# Tuning a nanobody against a DUF1877 family protein

The target is a DUF1877 family protein from Paenibacillaceae, or possibly one domain of it. The modelled binding site spans helices, nearby loops and a little strand surface.

Target sequence: MSSEMINSSYYVGFEGEPELTLIYENLNDRYELRLWNGYFETLLDCMFEQVTDQSGILYEYSIYEGWYEESPWEIKNIKEAIQLFKSFDATKLTEDRVKVSKNIIATLPALASDIVTFLEQAITNGNRVFIVYE

Starting nanobody: DVQLVESGGGLVQAGGSLRLSCAASGFTFSDFKMYWGRQAPGKGREWVSGIWPGSGFAAYAKSVKGRFTISRDNAKNTLYLQMNNLKPEDTALYYCARHERGYKGVKYWGQGTQVTVSS

The predicted pose of the binder on its target:
Amino acid sequence: MSSEMINSSYYVGFEGEPELTLIYENLNDRYELRLWNGYFETLLDCMFEQVTDQSGILYEYSIYEGWYEESPWEIKNIKEAIQLFKSFDATKLTEDRVKVSKNIIATLPALASDIVTFLEQAITNGNRVFIVYE
Amino acid sequence: DVQLVESGGGLVQAGGSLRLSCAASGFTFSDFKMYWGRQAPGKGREWVSGIWPGSGFAAYAKSVKGRFTISRDNAKNTLYLQMNNLKPEDTALYYCARHERGYKGVKYWGQGTQVTVSS
């Protein structure tokens, strides 16, 4: 009766590597955005100057808690998460913070945009969003 | 070959201080996030503190924040942990580790240095 809507574009080529999945469900459907966790970490590292809270995605990432310790892990403040990923600005990337290949860096703008869209769709439907780490 | 060698552990009374060092070799130390972890007897590994490359942003587990300070010297390929106001519950084997992108756990870690805090 339910269907699955899965975007795994950001995991292609990383089979066997750690995977991170954003998930929400509505009445009849399950929505997943699957990505290599290295993309997620790289994206968060680019925005790390914004870690001022004692909670949220950046905080949990910074202390290796959240989805690393309990999976699935709920994004308690989806609006805050949307603002975080909207704040990504590829023109402000510094190599001091992120030491990765140009191919990985080039993927980050599209990934940030897709995460924002995913979260906005979840809010529109009134759904809870979870991070699964595997 | 990646090598991480911890030193500076020992026996200390509660309230005391110790400074741990981790000598790194076999990789470009300045490019990596580095961590201190610990394992108390009969317990699993616990993340203690981490330090990012570049800016040197540091993060701490709640149980040690305000008492421990992580630092790095990229010129000497050395990671440090200054531990102040030590408590008996800090008794553990302390190890340093190199973060591997995307991984929860650690792939490269040292043999550890024992810290024992007597009450």

All structures and rankings here come from prediction, and none has been checked by experiment. Numbering runs sequentially along each chain and follows no antibody scheme. Each design is compared with the parent sequence, meaning the best one so far.

## CDR3 and the neighbouring CDR1

The first design, p.Gly102Ser in CDR3, ranks about level with the parent sequence, so glycine stays. The glycine backbone hydrogen-bonds to target Asn37, Glu41 and Tyr133, whereas serine keeps only the Glu41 bond. The pose also shifts, trading some packing and adding a salt bridge from binder Arg45 to target Glu65, which may offset the losses.

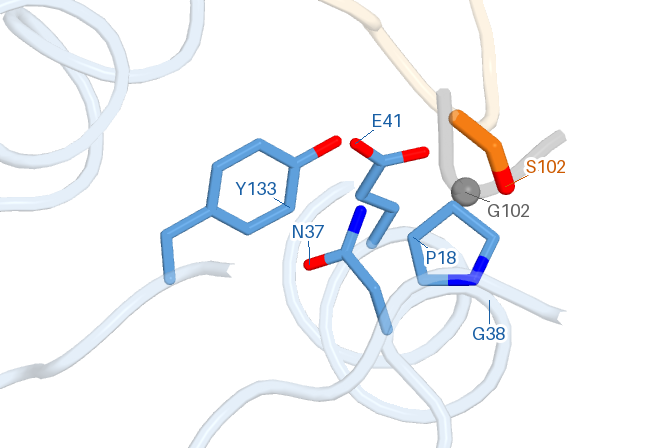
Binder p.Gly102Ser near target Asn37, Glu41 and Tyr133, with the old side chain in gray, the new one in orange and target residues in blue. Throughout, dashed lines are the polar contacts of just the one model drawn; the text goes by what most predictions agree on, which may be fewer bonds.

In CDR1, p.Lys33Met ranks far worse. The lysine only grazes target Asp45 and Tyr61, yet with methionine the nanobody cannot be placed reliably. A positive charge near that aspartate may matter more than the light contact suggests.

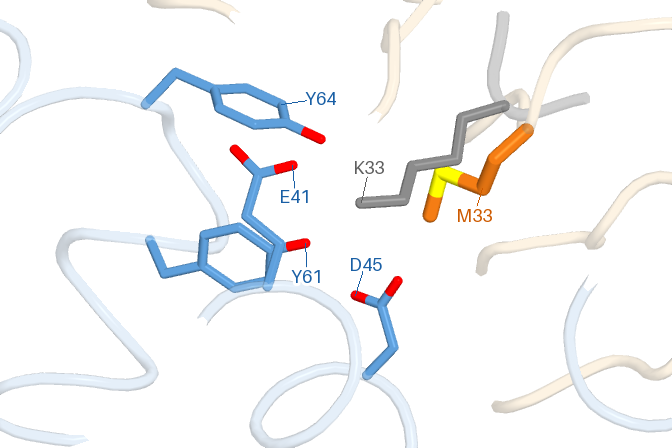
Binder p.Lys33Met with target Glu41, Asp45, Tyr61 and Tyr64.

Predicted affinity is much lower with p.Glu100Asn in CDR3. The glutamate makes only marginal contact with target Glu41, and the variant has no dependable pose. The interface contacts do not explain a loss this large.

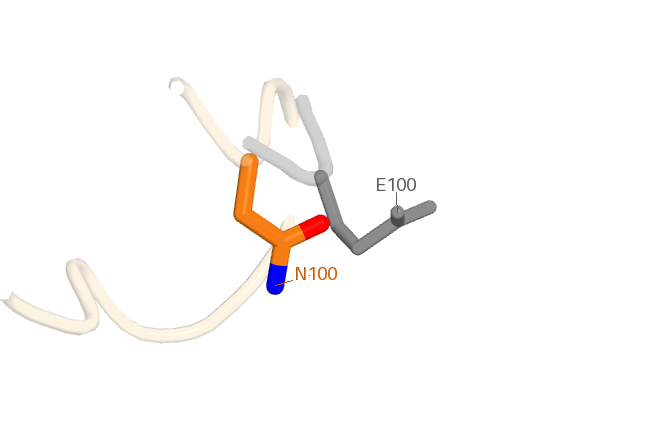
Binder p.Glu100Asn, with no target residue near enough to be drawn.

One position along, p.Arg101Phe comes out behind in the prediction. Arginine lies against target Trp36, Gly38 and Val100, hydrogen-bonds to Thr42 and forms a salt bridge with Asp45. The phenylalanine design's placement is uncertain, perhaps because a broad, rigid ring fits poorly where a flexible chain sits.

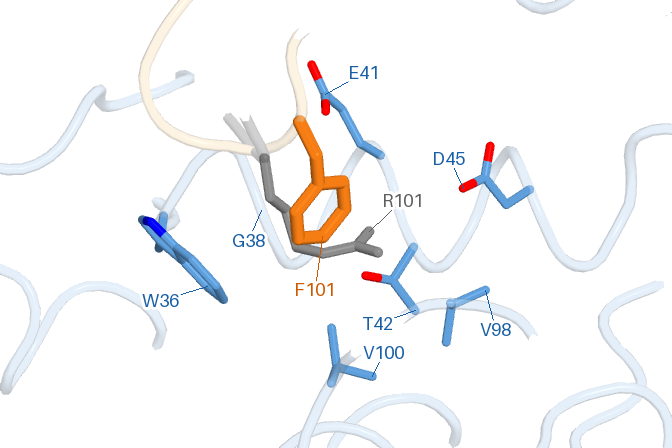
Binder p.Arg101Phe among target Trp36, Gly38, Thr42, Asp45 and Val100.

A design combining p.Lys33Met in CDR1 with p.Lys104Trp in CDR3 is predicted to bind far worse, and its pose is unreliable. In the parent sequence, Lys104 rests against target Tyr68 and Tyr133, bonding to the Tyr68 backbone through its side chain and to Tyr133 through its own backbone. Since p.Lys33Met causes a large drop alone, the tryptophan's effect cannot be separated out.

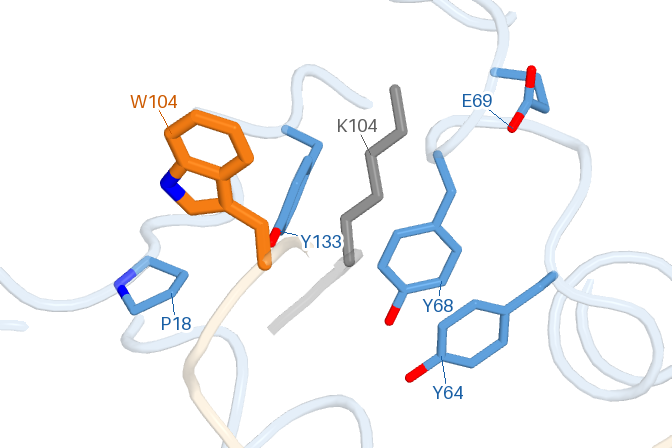
Binder p.Lys104Trp, with the variant laid onto the earlier design's pose, near target Tyr64, Tyr68 and Tyr133.

## The aromatic contacts and the middle of CDR3

The CDR1 change p.Tyr35Trp ranks worse. Binder Tyr35 sits against target Tyr64, and the tryptophan design yields no trustworthy pose. Both residues are aromatic, so the extra bulk is a plausible cause.

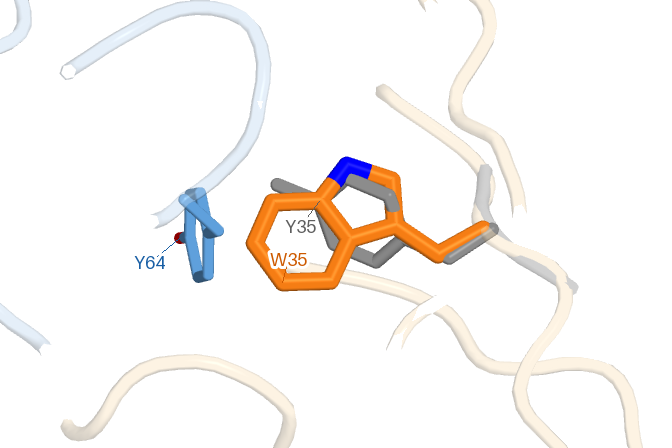
Binder p.Tyr35Trp beside target Tyr64, with the variant laid onto the earlier design's pose.

With p.Trp52Val in CDR2, predicted affinity is lower. Tryptophan covers target Phe48, Tyr61 and Ser62 while hydrogen-bonding to Asp45. Valine has neither that reach nor a side-chain donor, which probably explains why no convincing complex emerges.

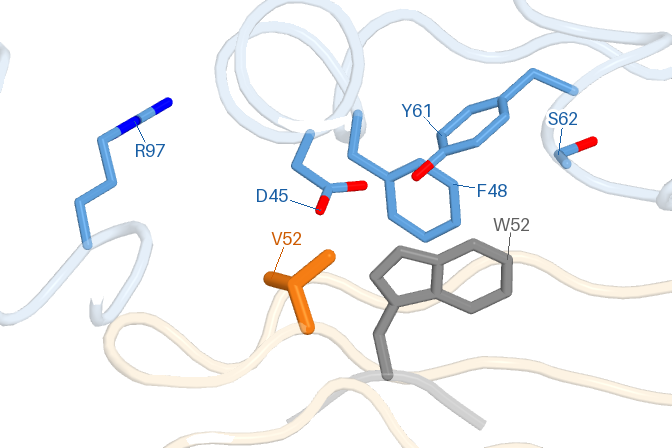
Binder p.Trp52Val with target Asp45, Phe48, Tyr61 and Ser62.

The CDR3 change p.Arg101Leu ranks better, and this design becomes the parent sequence. Leucine keeps the packing against target Trp36 and Gly38 while giving up the Val100 contact, the Thr42 hydrogen bond and the Asp45 salt bridge. Elsewhere, binder Lys62 gains contact with target Tyr59. Taken with the phenylalanine result, this suggests that a compact aliphatic group suits the spot better than a ring or a long charged chain.

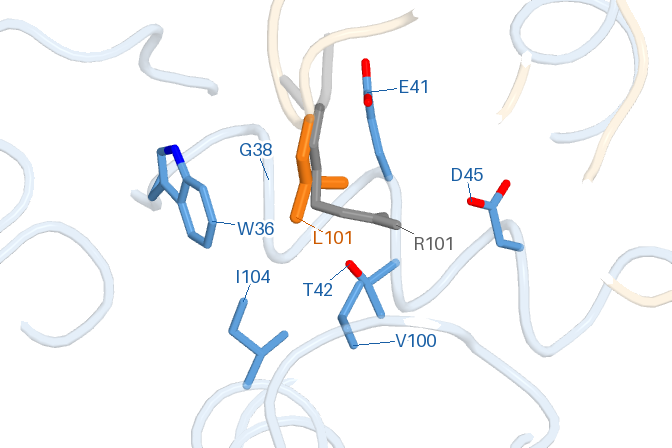
Binder p.Arg101Leu near target Trp36, Gly38, Thr42 and Asp45.

Next, p.Asp31Met in CDR1 and p.Phe57Asn in CDR2 together come out ahead in the prediction, and both are carried forward. Methionine lies against target Lys99, as the aspartate does, and asparagine takes over the phenylalanine's contact with target Phe48. Binder Pro53 now reaches target Lys99 too, and binder Ser55 gains a hydrogen bond to target Glu49. CDR2 seems to settle closer, but this design alone cannot say which change is responsible.

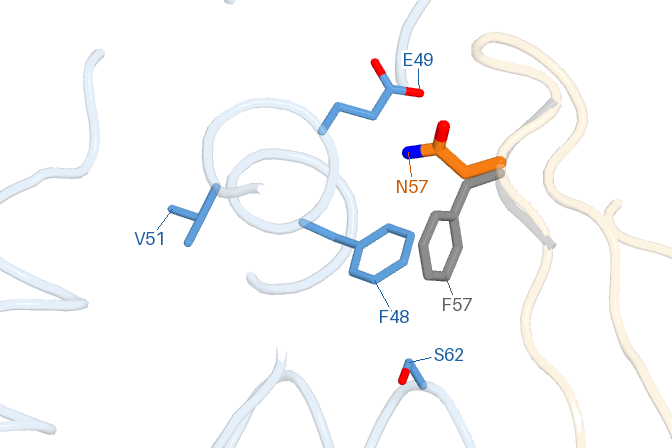
Binder p.Phe57Asn with target Phe48, Glu49, Val51 and Ser62.

## Facing the target's acidic residues

The CDR1 change p.Lys33Leu is predicted to bind far worse. Lys33 only brushes target Tyr61 in this parent sequence, yet leucine leaves the pose unresolved. Two different hydrophobic replacements now fare similarly, which points to a need for the charged amine near this acidic surface.

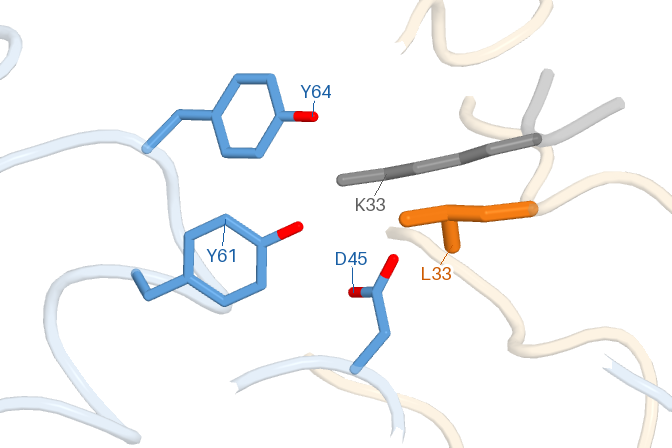
Binder p.Lys33Leu near target Asp45, Tyr61 and Tyr64.

Predicted affinity is higher with p.His99Lys in CDR3, and the change joins the parent sequence. Histidine's hydrogen bond to target Glu41 becomes a salt bridge. Lysine is reliably positive at neutral pH, where histidine is mostly uncharged, so it is probably the better partner for a carboxylate. Binder Tyr35 also picks up contact with target Tyr64, while binder Trp52 and the Gly54 backbone engage target Glu49.

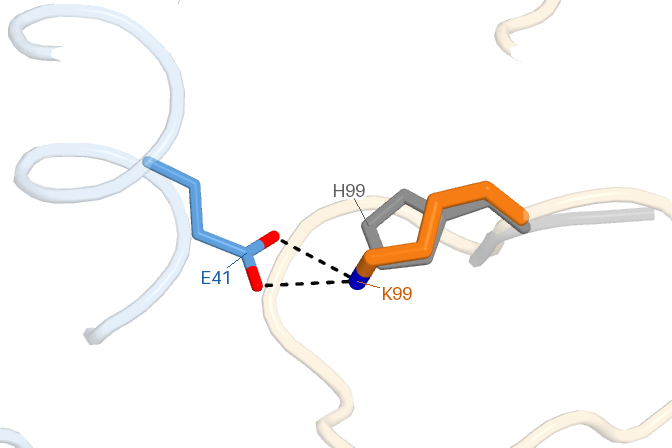
Binder p.His99Lys beside target Glu41.

Further along CDR3, p.Tyr103Asn ranks worse and is set aside. Tyrosine hydrogen-bonds to target Glu17 and leans on Pro18, whereas asparagine only skims Pro18, Asn37, Glu41 and Tyr133. The amide can form hydrogen bonds, but it appears too short to replace a hydroxyl held out on a ring.

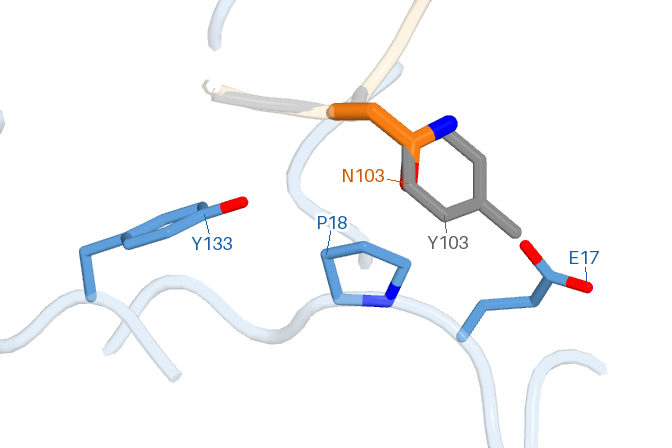
Binder p.Tyr103Asn with target Glu17, Pro18 and Tyr133.

## The loop glycines and flanking contacts

In CDR2, p.Gly54Ala leaves predicted affinity essentially unchanged and is not kept. Alanine preserves the backbone hydrogen bond to target Glu49 and adds contact with target Arg97, while binder Ser55 gains packing against Glu49. There seems to be room for a methyl group, with no clear reward for it.

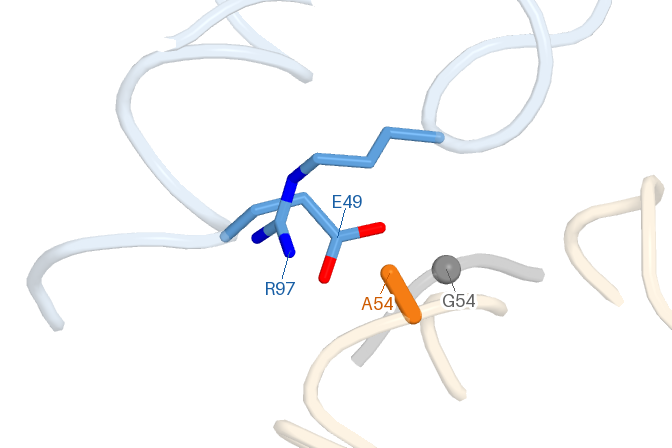
Binder p.Gly54Ala near target Glu49 and Arg97.

The CDR1 design p.Tyr35Phe comes out roughly even, so tyrosine remains. Either ring rests against target Tyr64. Alongside the tryptophan result, this suggests that ring size matters here and the hydroxyl is dispensable.

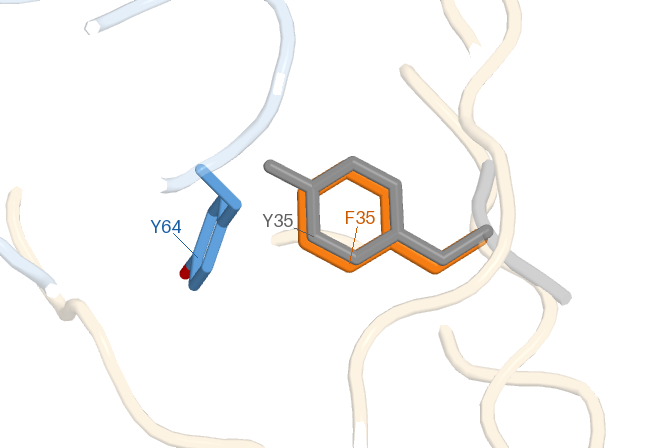
Binder p.Tyr35Phe beside target Tyr64.

Back in CDR3, p.Gly102Arg falls far behind in the prediction. Arginine contacts target Glu17 and forms a salt bridge with it, but glycine's backbone bonds to target Asn37 and Glu41 disappear. Binder Gly54 and Ser55 also lose their hydrogen bonds to target Glu49. New contacts from binder Met31 to target Asp96 and binder Lys104 to target Glu134 evidently do not compensate. Because serine is tolerated here, the likely problem is a large side chain disturbing how the loops sit.

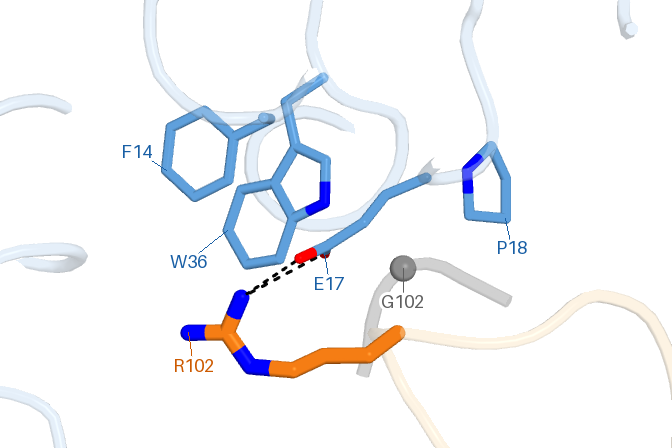
Binder p.Gly102Arg, with the old binder laid onto the new pose, near target Phe14, Glu17, Pro18 and Trp36.

The CDR2 change p.Asn57Phe, which restores the starting residue, ranks worse. Both side chains touch target Phe48, but only asparagine hydrogen-bonds to its backbone. With phenylalanine, binder Trp52 and Gly54 also lose their contacts with target Glu49. This isolates a predicted benefit of Asn57 in the current parent sequence, probably because a small polar residue lets the loop lie closer. The separate contribution of binder Met31 remains unknown.

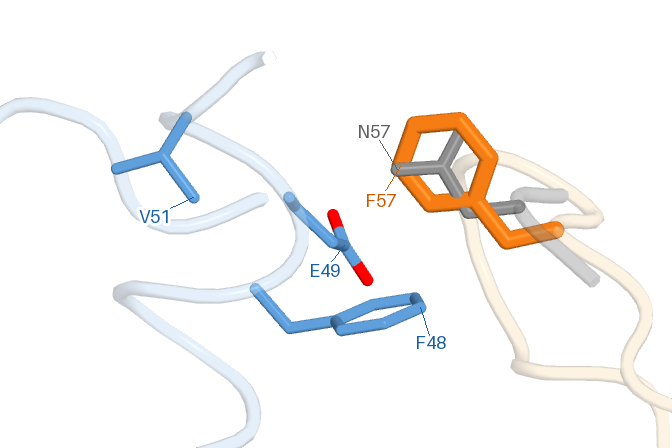
Binder p.Asn57Phe with target Phe48, Glu49 and Val51.

## The whole interface

The best design overall carries p.Asp31Met, p.Phe57Asn, p.His99Lys and p.Arg101Leu. It ranks far better than the starting nanobody, and its interface is predicted with confidence.

Final nanobody: DVQLVESGGGLVQAGGSLRLSCAASGFTFSMFKMYWGRQAPGKGREWVSGIWPGSGNAAYAKSVKGRFTISRDNAKNTLYLQMNNLKPEDTALYYCARKELGYKGVKYWGQGTQVTVSS

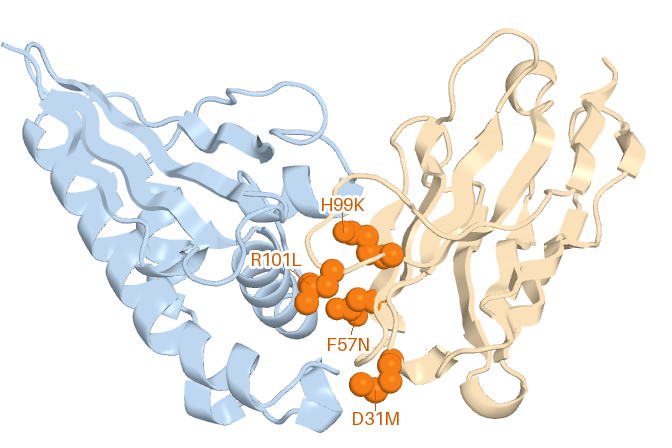
The final complex, with the target in pale blue, the binder in pale orange and the side chains that differ from the start as orange spheres.

The predictions favor a binder that meets the target's acidic helix with well-placed lysines. In the final model, binder Lys99 pairs with target Glu41, and binder Lys33 forms a salt bridge with target Asp45 and a hydrogen bond to Tyr61. Position 101 does best with a medium aliphatic side chain, leucine, against target Trp36 and Gly38.

Around these, the predictions favor aromatic residues of particular sizes: a single ring at binder position 35 against target Tyr64, tryptophan at 52 across target Asp45, Phe48 and Glu49, and tyrosine at 103 reaching target Glu17 and Pro18. A small polar asparagine suits binder position 57, and small residues at 54 and 102 leave the backbone able to hydrogen-bond to the target. Binder Glu100 is worth keeping, although its contacts do not show why.

The changes to avoid, by these predictions, are hydrophobic replacements for binder Lys33, tryptophan at 35, phenylalanine at 57 or 101, short side chains at 52 or 103, and a bulky residue such as arginine at 102, even when it offers a new salt bridge.